Researcher: The target is 50S ribosomal protein L7ae, from unclassified Eubacteriales, and the binder is a 92-residue helical minibinder.

Target sequence: MNKALGMIGLAKRAGKITSGEFLCEKTIKNGQSHLIIIAADISENAKKAILNACSNYGVEYIEFSSSAELGKAIGADSRMVISVNDENFKNAILSKIERIDE

Starting binder: EAEEMLAELREVALAILEDDEATERAAREFFEERRRELEGLGGNPAARRRLIRELYEDVEDLMEAYRRRRPGRDFSSPERVLRRIKRRLFDQ

Predicted starting complex, target first:
């Protein structure tokens, strides 16, 4: 089981996950987003829009997993953009991703 | 047609947001940007369809979020519209 996807699921159950381009842009702009996770299969237009928001508001982002896997982790069919709205969950998720790369 | 579905998705989003004026204003701007993008895709049916599917997913997420925030509120009317749009989008 992918430990990072499991942590994302836990963050969702704790109420610390927002998904979708509109709501994620809102969390970026209002300072609630600590990390944006972008599926590797995101469309170029959607990626450009979310990355511009991240750059303008100073929010960290990563490209990770697929829209199908991210959706499944949070109880949806498919999701291309997820916002992690808690610093501790951000750090836990990134720790799991770095271990996978090794 | 894509323009009609975009307008319907916007109406659903605004109905969901009726008690949240700041977010309603942001949603109006968001949908206007998407409408302009749709116009620019006039020669690309696949890209237009993808844009509408992405908007559908955004509104689906919005409804889930507001159901949690407004547990006593009746969402049946906007949900019925969203289901009709889903059928047009995925059963065609």
């Amino acid at each position: 089981m992918n430990k990072a996807l499991g942590m994302i699921g836990l963050a969702k159950r704790a109420g610390k996950i927002t998904s979708g381009e509109f709501l994620c842009e809102k969390t970026i702009k209002n300072g609630q987003s600590h990390l944006i996770i972008i599926a590797a299969d995101i469309s170029e237009n959607a990626k450009k829009a979310i990355l511009n928001a991240c750059s303008n508001y100073g929010v960290e982002y990563i490209e990770f997993s697929s829209s199908a896997e991210l959706g499944k982790a949070i109880g949806a069919d498919s999701r291309m953009v997820i916002s992690v709205n808690d610093e501790n969950f951000k750090n836990a998720i990134l720790s799991k991703i770095e271990r996978i790369d090794e | 047609e894509a323009e009609e579905m975009l307008a319907e998705l916007r109406e659903v989003a605004l109905a969901i947001l009726e008690d949240d004026e700041a977010t309603e204003r942001a949603a109006r701007e968001f949908f206007e940007e998407r409408r302009r993008e749709l116009e620019g895709l006039g020669g690309n049916p696949a890209a237009r369809r993808r844009l509408i599917r992405e908007l559908y997913e955004d509104v689906e997420d919005l409804m889930e979020a507001y159901r949690r925030r407004r547990p006593g509120r009746d969402f049946s009317s906007p949900e019925r519209v969203l289901r009709r749009i889903k059928r047009r989008l995925f059963d065609q």

Where is the site?

Modeller: It centres on the target helix bearing Glu21, Phe22, Leu23, Glu25 and Lys26, just after Ser19 and Gly20. Nearby on the target are Lys12, the stretch from Asp41 to Asn45, and the loop around Arg79. The binder faces this with its second and third helices. All structures and binding effects here are computed, not measured.

Researcher: Does the binder bind better with E57G, in its third helix?

Modeller: Yes, it is predicted to bind far better. Glu57 only grazes the target's Ser78 and Arg79, and glycine barely reaches Arg79. Elsewhere, binder Arg50 gains a hydrogen bond to the backbone of target Asp41. Removing a long side chain that does little may let the helix settle more favourably. This becomes the baseline.

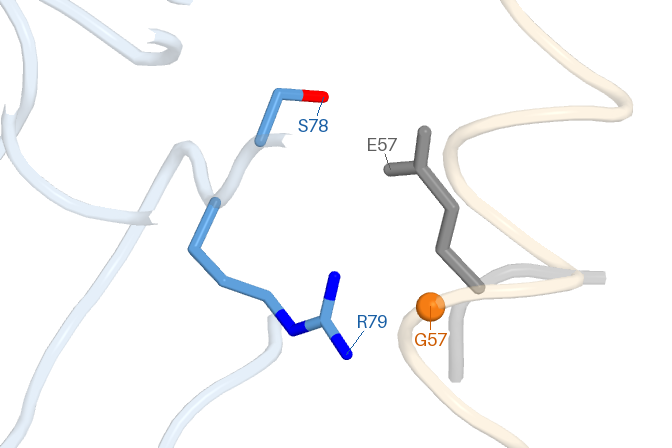
E57G near target Ser78 and Arg79, with the old side chain gray, the new one orange and target residues blue. Throughout, dashed lines are the polar contacts of just the one model drawn; the text goes by what most predictions agree on, which may be fewer bonds.

Researcher: What does E64W, further along that helix, do to binding?

Modeller: Predicted binding falls sharply. Glu64 forms a salt bridge with target Lys12, and with tryptophan there is no reliable bound arrangement. Either the lost charge or the added bulk could be responsible.

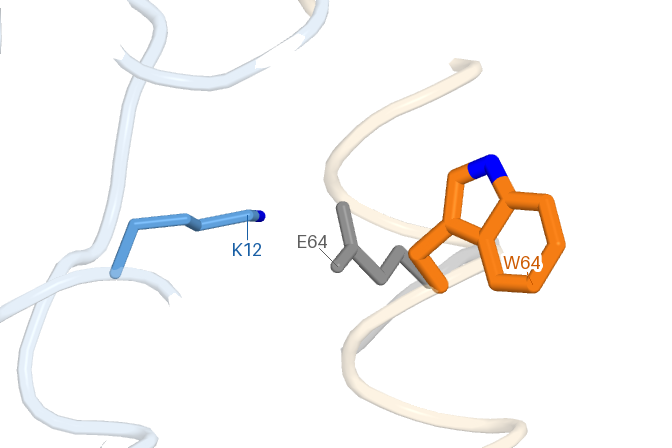
E64W laid onto the baseline's pose, with target Lys12.

Researcher: How does D58E, also in the third helix, affect affinity?

Modeller: Predicted affinity drops greatly. Asp58 hydrogen-bonds to the backbone of target Glu21 and Phe22. Glutamate keeps those bonds and presses against target Gly20 and Glu21, but brings its negative charge close to Glu21's. Binder Arg50 also loses its bond to target Asp41. The extra methylene seems to make a poorer fit.

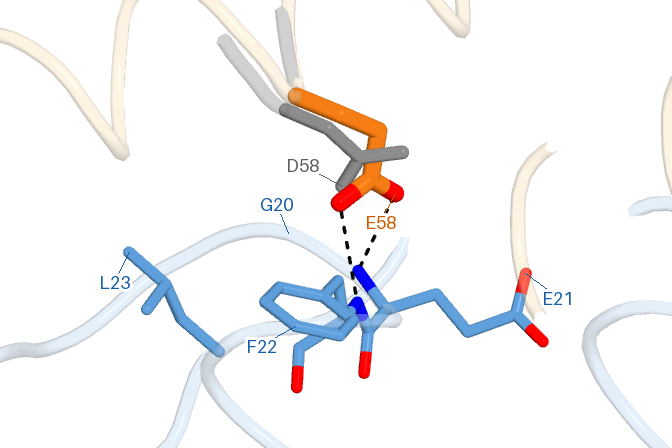
D58E with target Gly20, Glu21, Phe22 and Leu23.

Researcher: Is E37L, in the second helix, tolerated?

Modeller: Yes, with predicted affinity about unchanged. Glu37 both rests against target Asn45 and hydrogen-bonds to it, while leucine only rests there. Binder Arg34 gains a salt bridge with target Glu21, which may offset the lost bond. The baseline keeps Glu37.

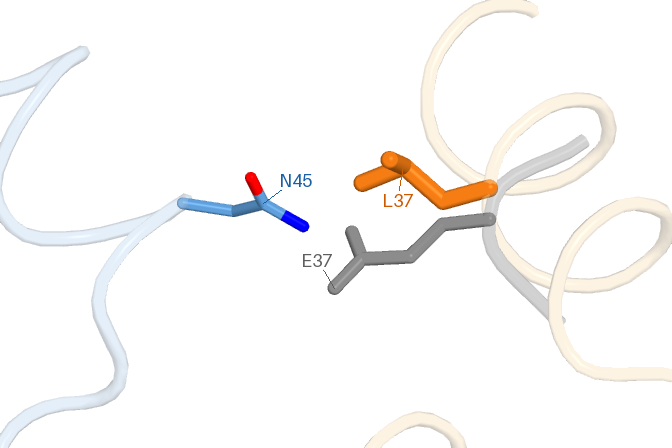
E37L with target Asn45.

Researcher: Does F30Y, in the same helix, improve binding?

Modeller: No, it is predicted to be far worse. Phe30 lies against target Glu21 and Phe22, and the tyrosine variant has no dependable placement. The added hydroxyl may lack room, or be costly to bury beside an acid.

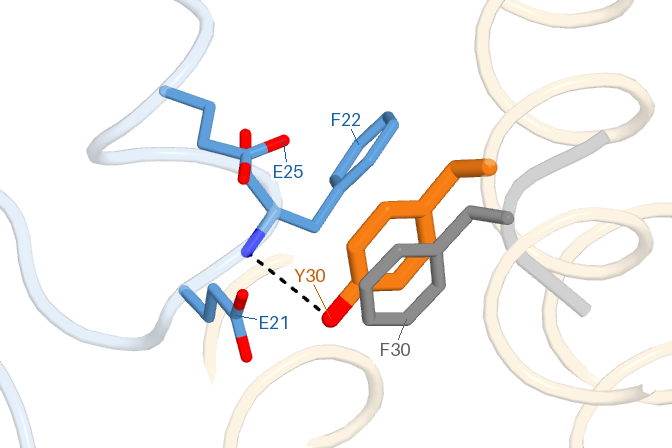
F30Y with target Glu21, Phe22 and Glu25.

Researcher: What follows from making A27N and E60A together?

Modeller: Much weaker predicted binding. In the baseline, Ala27 in the second helix touches target Phe22, and Glu60 in the third forms a salt bridge with target Arg79. The double mutant cannot be placed with confidence. It alters a nonpolar contact and removes a charge pair, so neither mutation can be singled out.

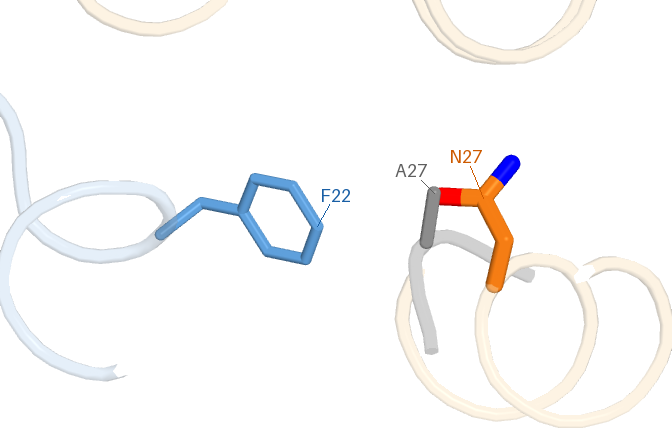
A27N laid onto the baseline's pose, with target Phe22.

Researcher: What is the effect of A27S alone?

Modeller: A large decrease in predicted affinity. Alanine's methyl sits against target Phe22, and with serine the binding mode becomes uncertain. Even a small polar group seems unwelcome there, and serine also favours a helix less. Asparagine may suffer likewise, which leaves the effect of E60A unknown.

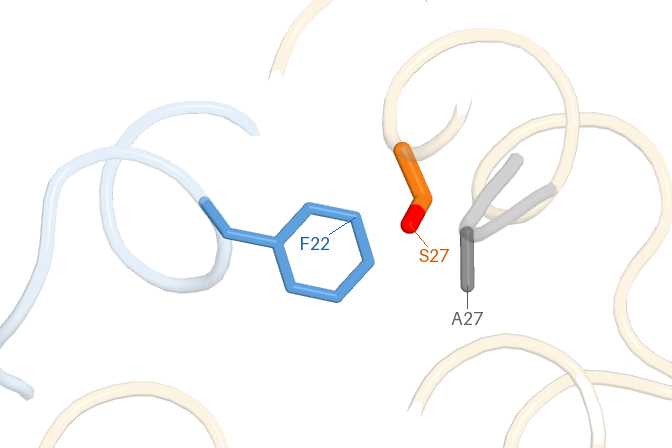
A27S with target Phe22.

Researcher: Can the binder take T23E with E64R without losing affinity?

Modeller: No, predicted affinity falls a long way. Thr23, in the second helix, nestles against target Phe22 and Lys26, while Glu64 pairs with target Lys12. No convincing complex emerges for this candidate. Arginine could repel Lys12, and glutamate could sit badly against the Phe22 ring, but the two effects cannot be separated.

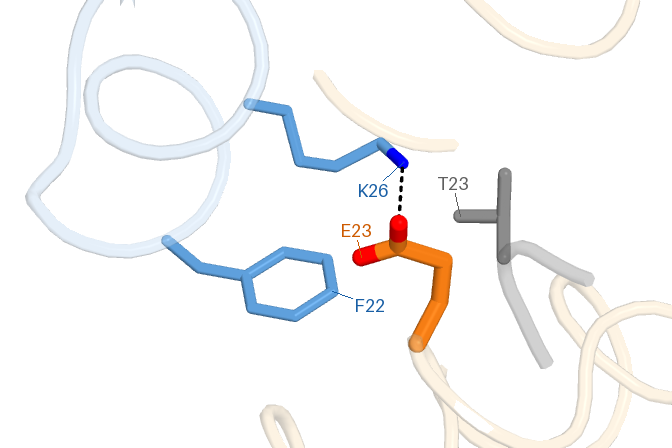
T23E with target Phe22 and Lys26.

Researcher: Is binding better with A65F, in the third helix?

Modeller: No, it is modelled as far worse. Ala65 just brushes target Leu23, and phenylalanine leaves the binder without a trustworthy docking position. The gap is probably too small for a ring, however well its chemistry matches leucine.

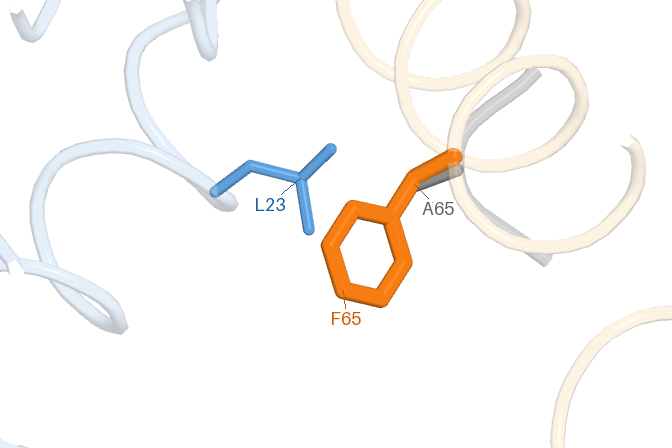
A65F laid onto the baseline's pose, with target Leu23.

Researcher: How does D61Y, one turn earlier, change binding?

Modeller: Predicted binding is greatly reduced. Asp61 hydrogen-bonds to target Ser19 and the Gly20 backbone, forms a salt bridge with target Arg79, and fits against both Ser19 and Arg79. With tyrosine, no clear complex is found. A large neutral ring presumably cannot replace a compact carboxylate serving several partners.

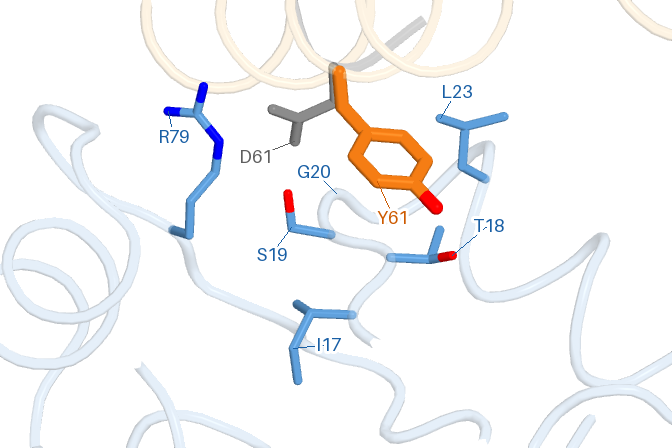
D61Y laid onto the baseline's pose, with target residues including Ser19, Gly20 and Arg79.

Researcher: What does E64I do to affinity?

Modeller: It lowers predicted affinity steeply. The salt bridge with target Lys12 disappears, and isoleucine makes no consistent target contact in its place. Binder Arg50's bond to target Asp41 goes too. Since this side chain is much smaller than tryptophan, bulk alone is unlikely to explain both losses.

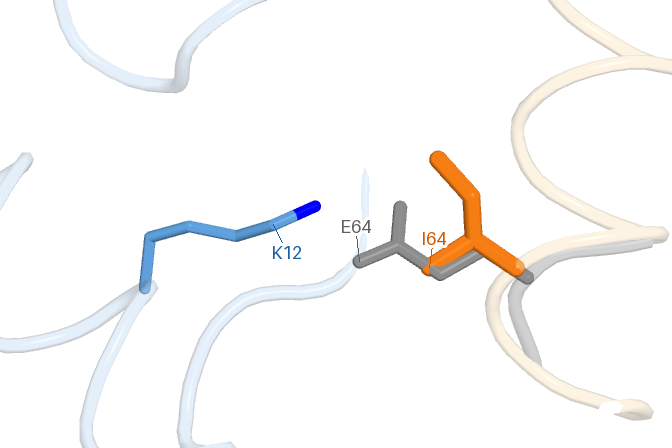
E64I with target Lys12.

Researcher: Is E64Q tolerated?

Modeller: No, the predicted loss is large, and the binder has no well-defined position on the target. Glutamine keeps glutamate's shape and can hydrogen-bond, but cannot form the salt bridge with target Lys12. Every substitution so far at binder position 64 removes the negative charge, which suggests that the charge is what matters.

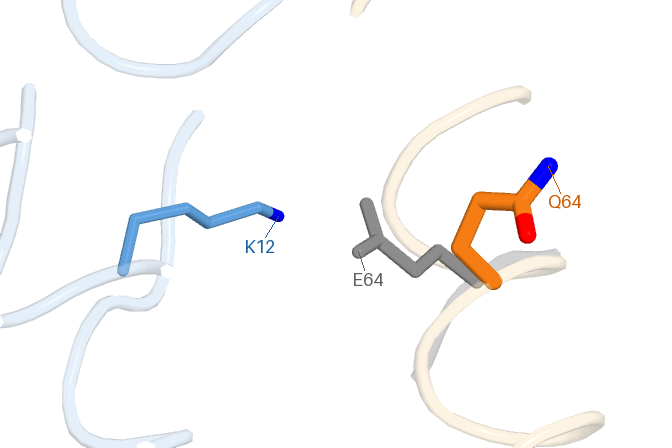
E64Q laid onto the baseline's pose, with target Lys12.

Researcher: Does R34K, in the second helix, give better binding?

Modeller: Yes, predicted binding improves. Arg34 hardly contacts target Glu21, whereas lysine forms a salt bridge with it. Binder Asp58 also comes to rest against target Gly20. The charge is unchanged, so the shorter side chain may simply position it better. This is the new baseline, carrying E57G and R34K.

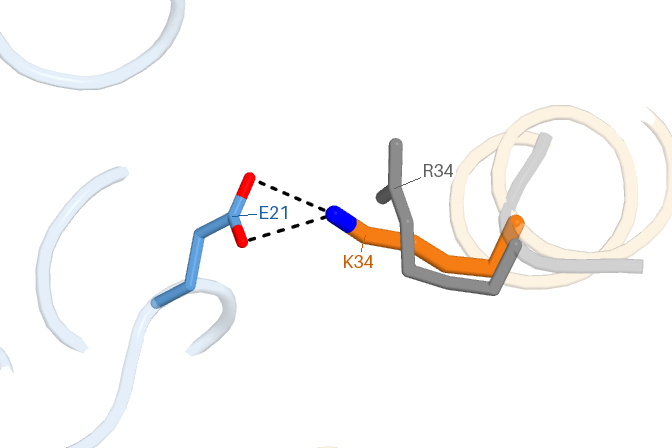
R34K with target Glu21.

Researcher: What is the consequence of F30N with K34M?

Modeller: Predicted binding is much reduced, with no credible bound structure. The candidate gives up both Phe30's ring against target Glu21 and Phe22, and Lys34's salt bridge with Glu21. Small, polar asparagine and uncharged methionine are unlikely to replace those, though how the loss divides is unknown.

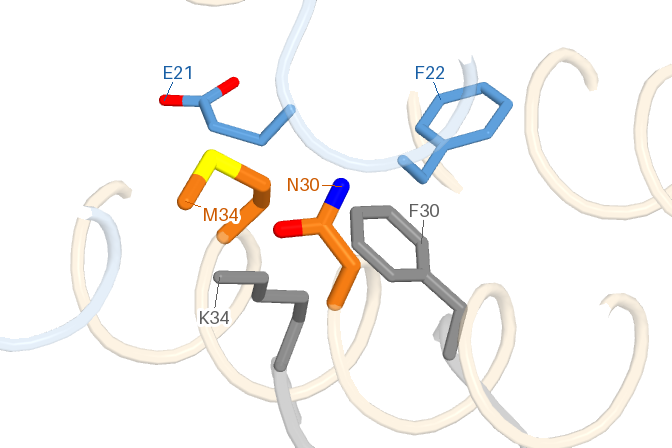
F30N and K34M with target Glu21 and Phe22.

Researcher: How does D58E affect affinity now that Lys34 is present?

Modeller: Predicted affinity decreases, though less steeply than before. Both acids touch target Gly20 and bond to the backbone of target Glu21 and Phe22. Glutamate again crowds Glu21 and brings like charges together. The shorter acid appears to make the same bonds with less repulsion, so Asp58 stays.

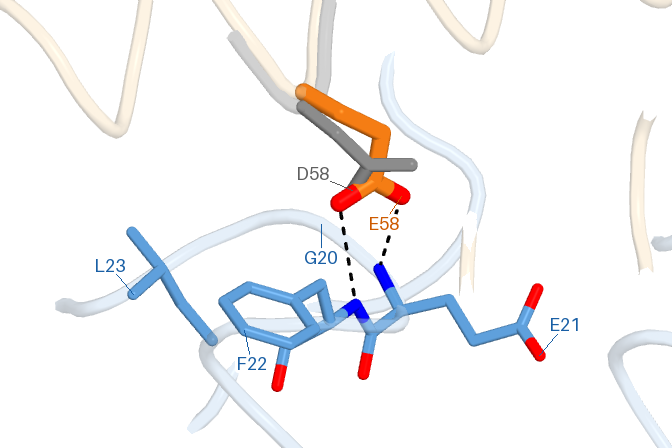
D58E with target Gly20, Glu21, Phe22 and Leu23.

Researcher: Is A26V, in the second helix, tolerated?

Modeller: Yes, predicted affinity is about the same. Alanine and valine both lean on target Phe22. There seems to be room for a slightly larger nonpolar group, but no reward for it, and the baseline keeps Ala26.

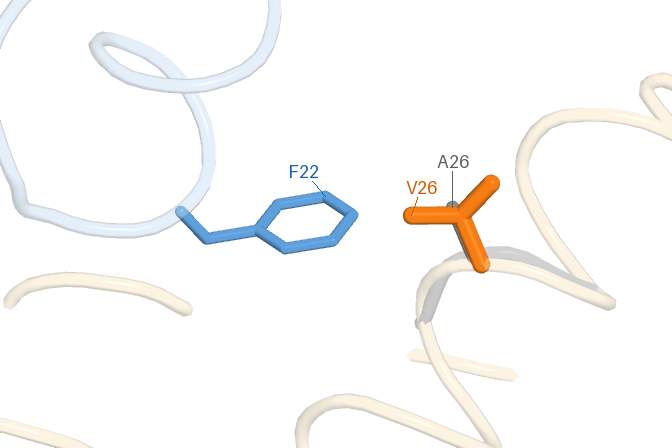
A26V with target Phe22.

Researcher: Does the binder bind better with E33R and L89I?

Modeller: Yes, it is predicted to bind better. Glu33, in the second helix, has no lasting target contact, while arginine forms salt bridges with target Glu21 and Glu25. In the fourth helix, neither Leu89 nor isoleucine steadily touches the target. Binder Glu37 loses its hydrogen bond to target Asn45, and binder Leu62 its contact with target Leu23. Reversing a charge beside two acids is a plausible explanation for the gain, but neither mutation is isolated. Both are kept.

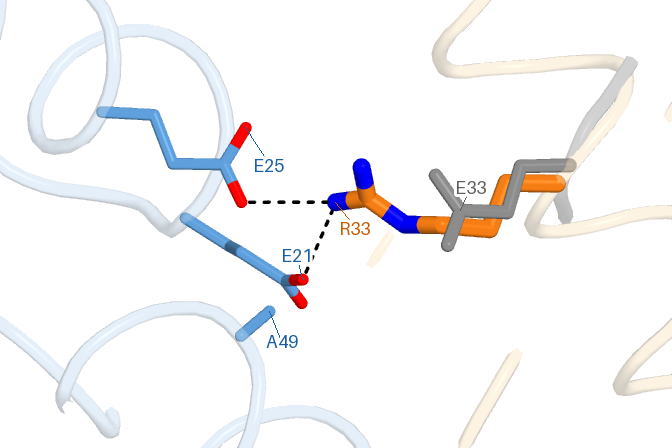
E33R with target Glu21, Glu25 and Ala49.

Researcher: Which design is best overall?

Modeller: That one, combining E33R, R34K, E57G and L89I. It is predicted to bind far better than the start, with a confidently modelled interface.

Final binder: EAEEMLAELREVALAILEDDEATERAAREFFERKRRELEGLGGNPAARRRLIRELYGDVEDLMEAYRRRRPGRDFSSPERVLRRIKRRIFDQ

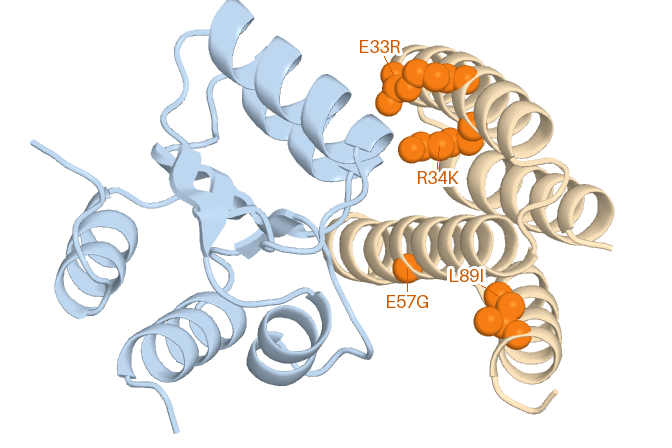
The final complex, with the target pale blue, the binder pale orange and side chains that differ from the start as orange spheres.

Researcher: What does this target want from a binder?

Modeller: The predictions favour a close, largely nonpolar fit around target Phe22, supplied by binder Thr23, Ala26, Ala27 and Phe30. Position 26 accepts valine, but added hydroxyls at 27 or 30 are disfavoured, as is a large ring at 65 beside target Leu23.

Around that patch, they favour complementary charges. Binder Lys34 and Arg33 meet the target's acidic Glu21, with Arg33 also reaching Glu25. Binder Glu64 pairs with target Lys12, and even neutral glutamine is a poor substitute. Binder Asp61 serves target Ser19 and Arg79, with Glu60 also pairing with Arg79. Binder position 58 does better with short aspartate than with glutamate against the backbone of target Glu21 and Phe22.

Finally, glycine is preferred to glutamate at binder position 57, while position 37, beside target Asn45, is more forgiving. The changes to avoid are polar groups against Phe22, bulk in tight spaces, loss of the acids at binder positions 61 and 64, and extra negative charge near target Glu21.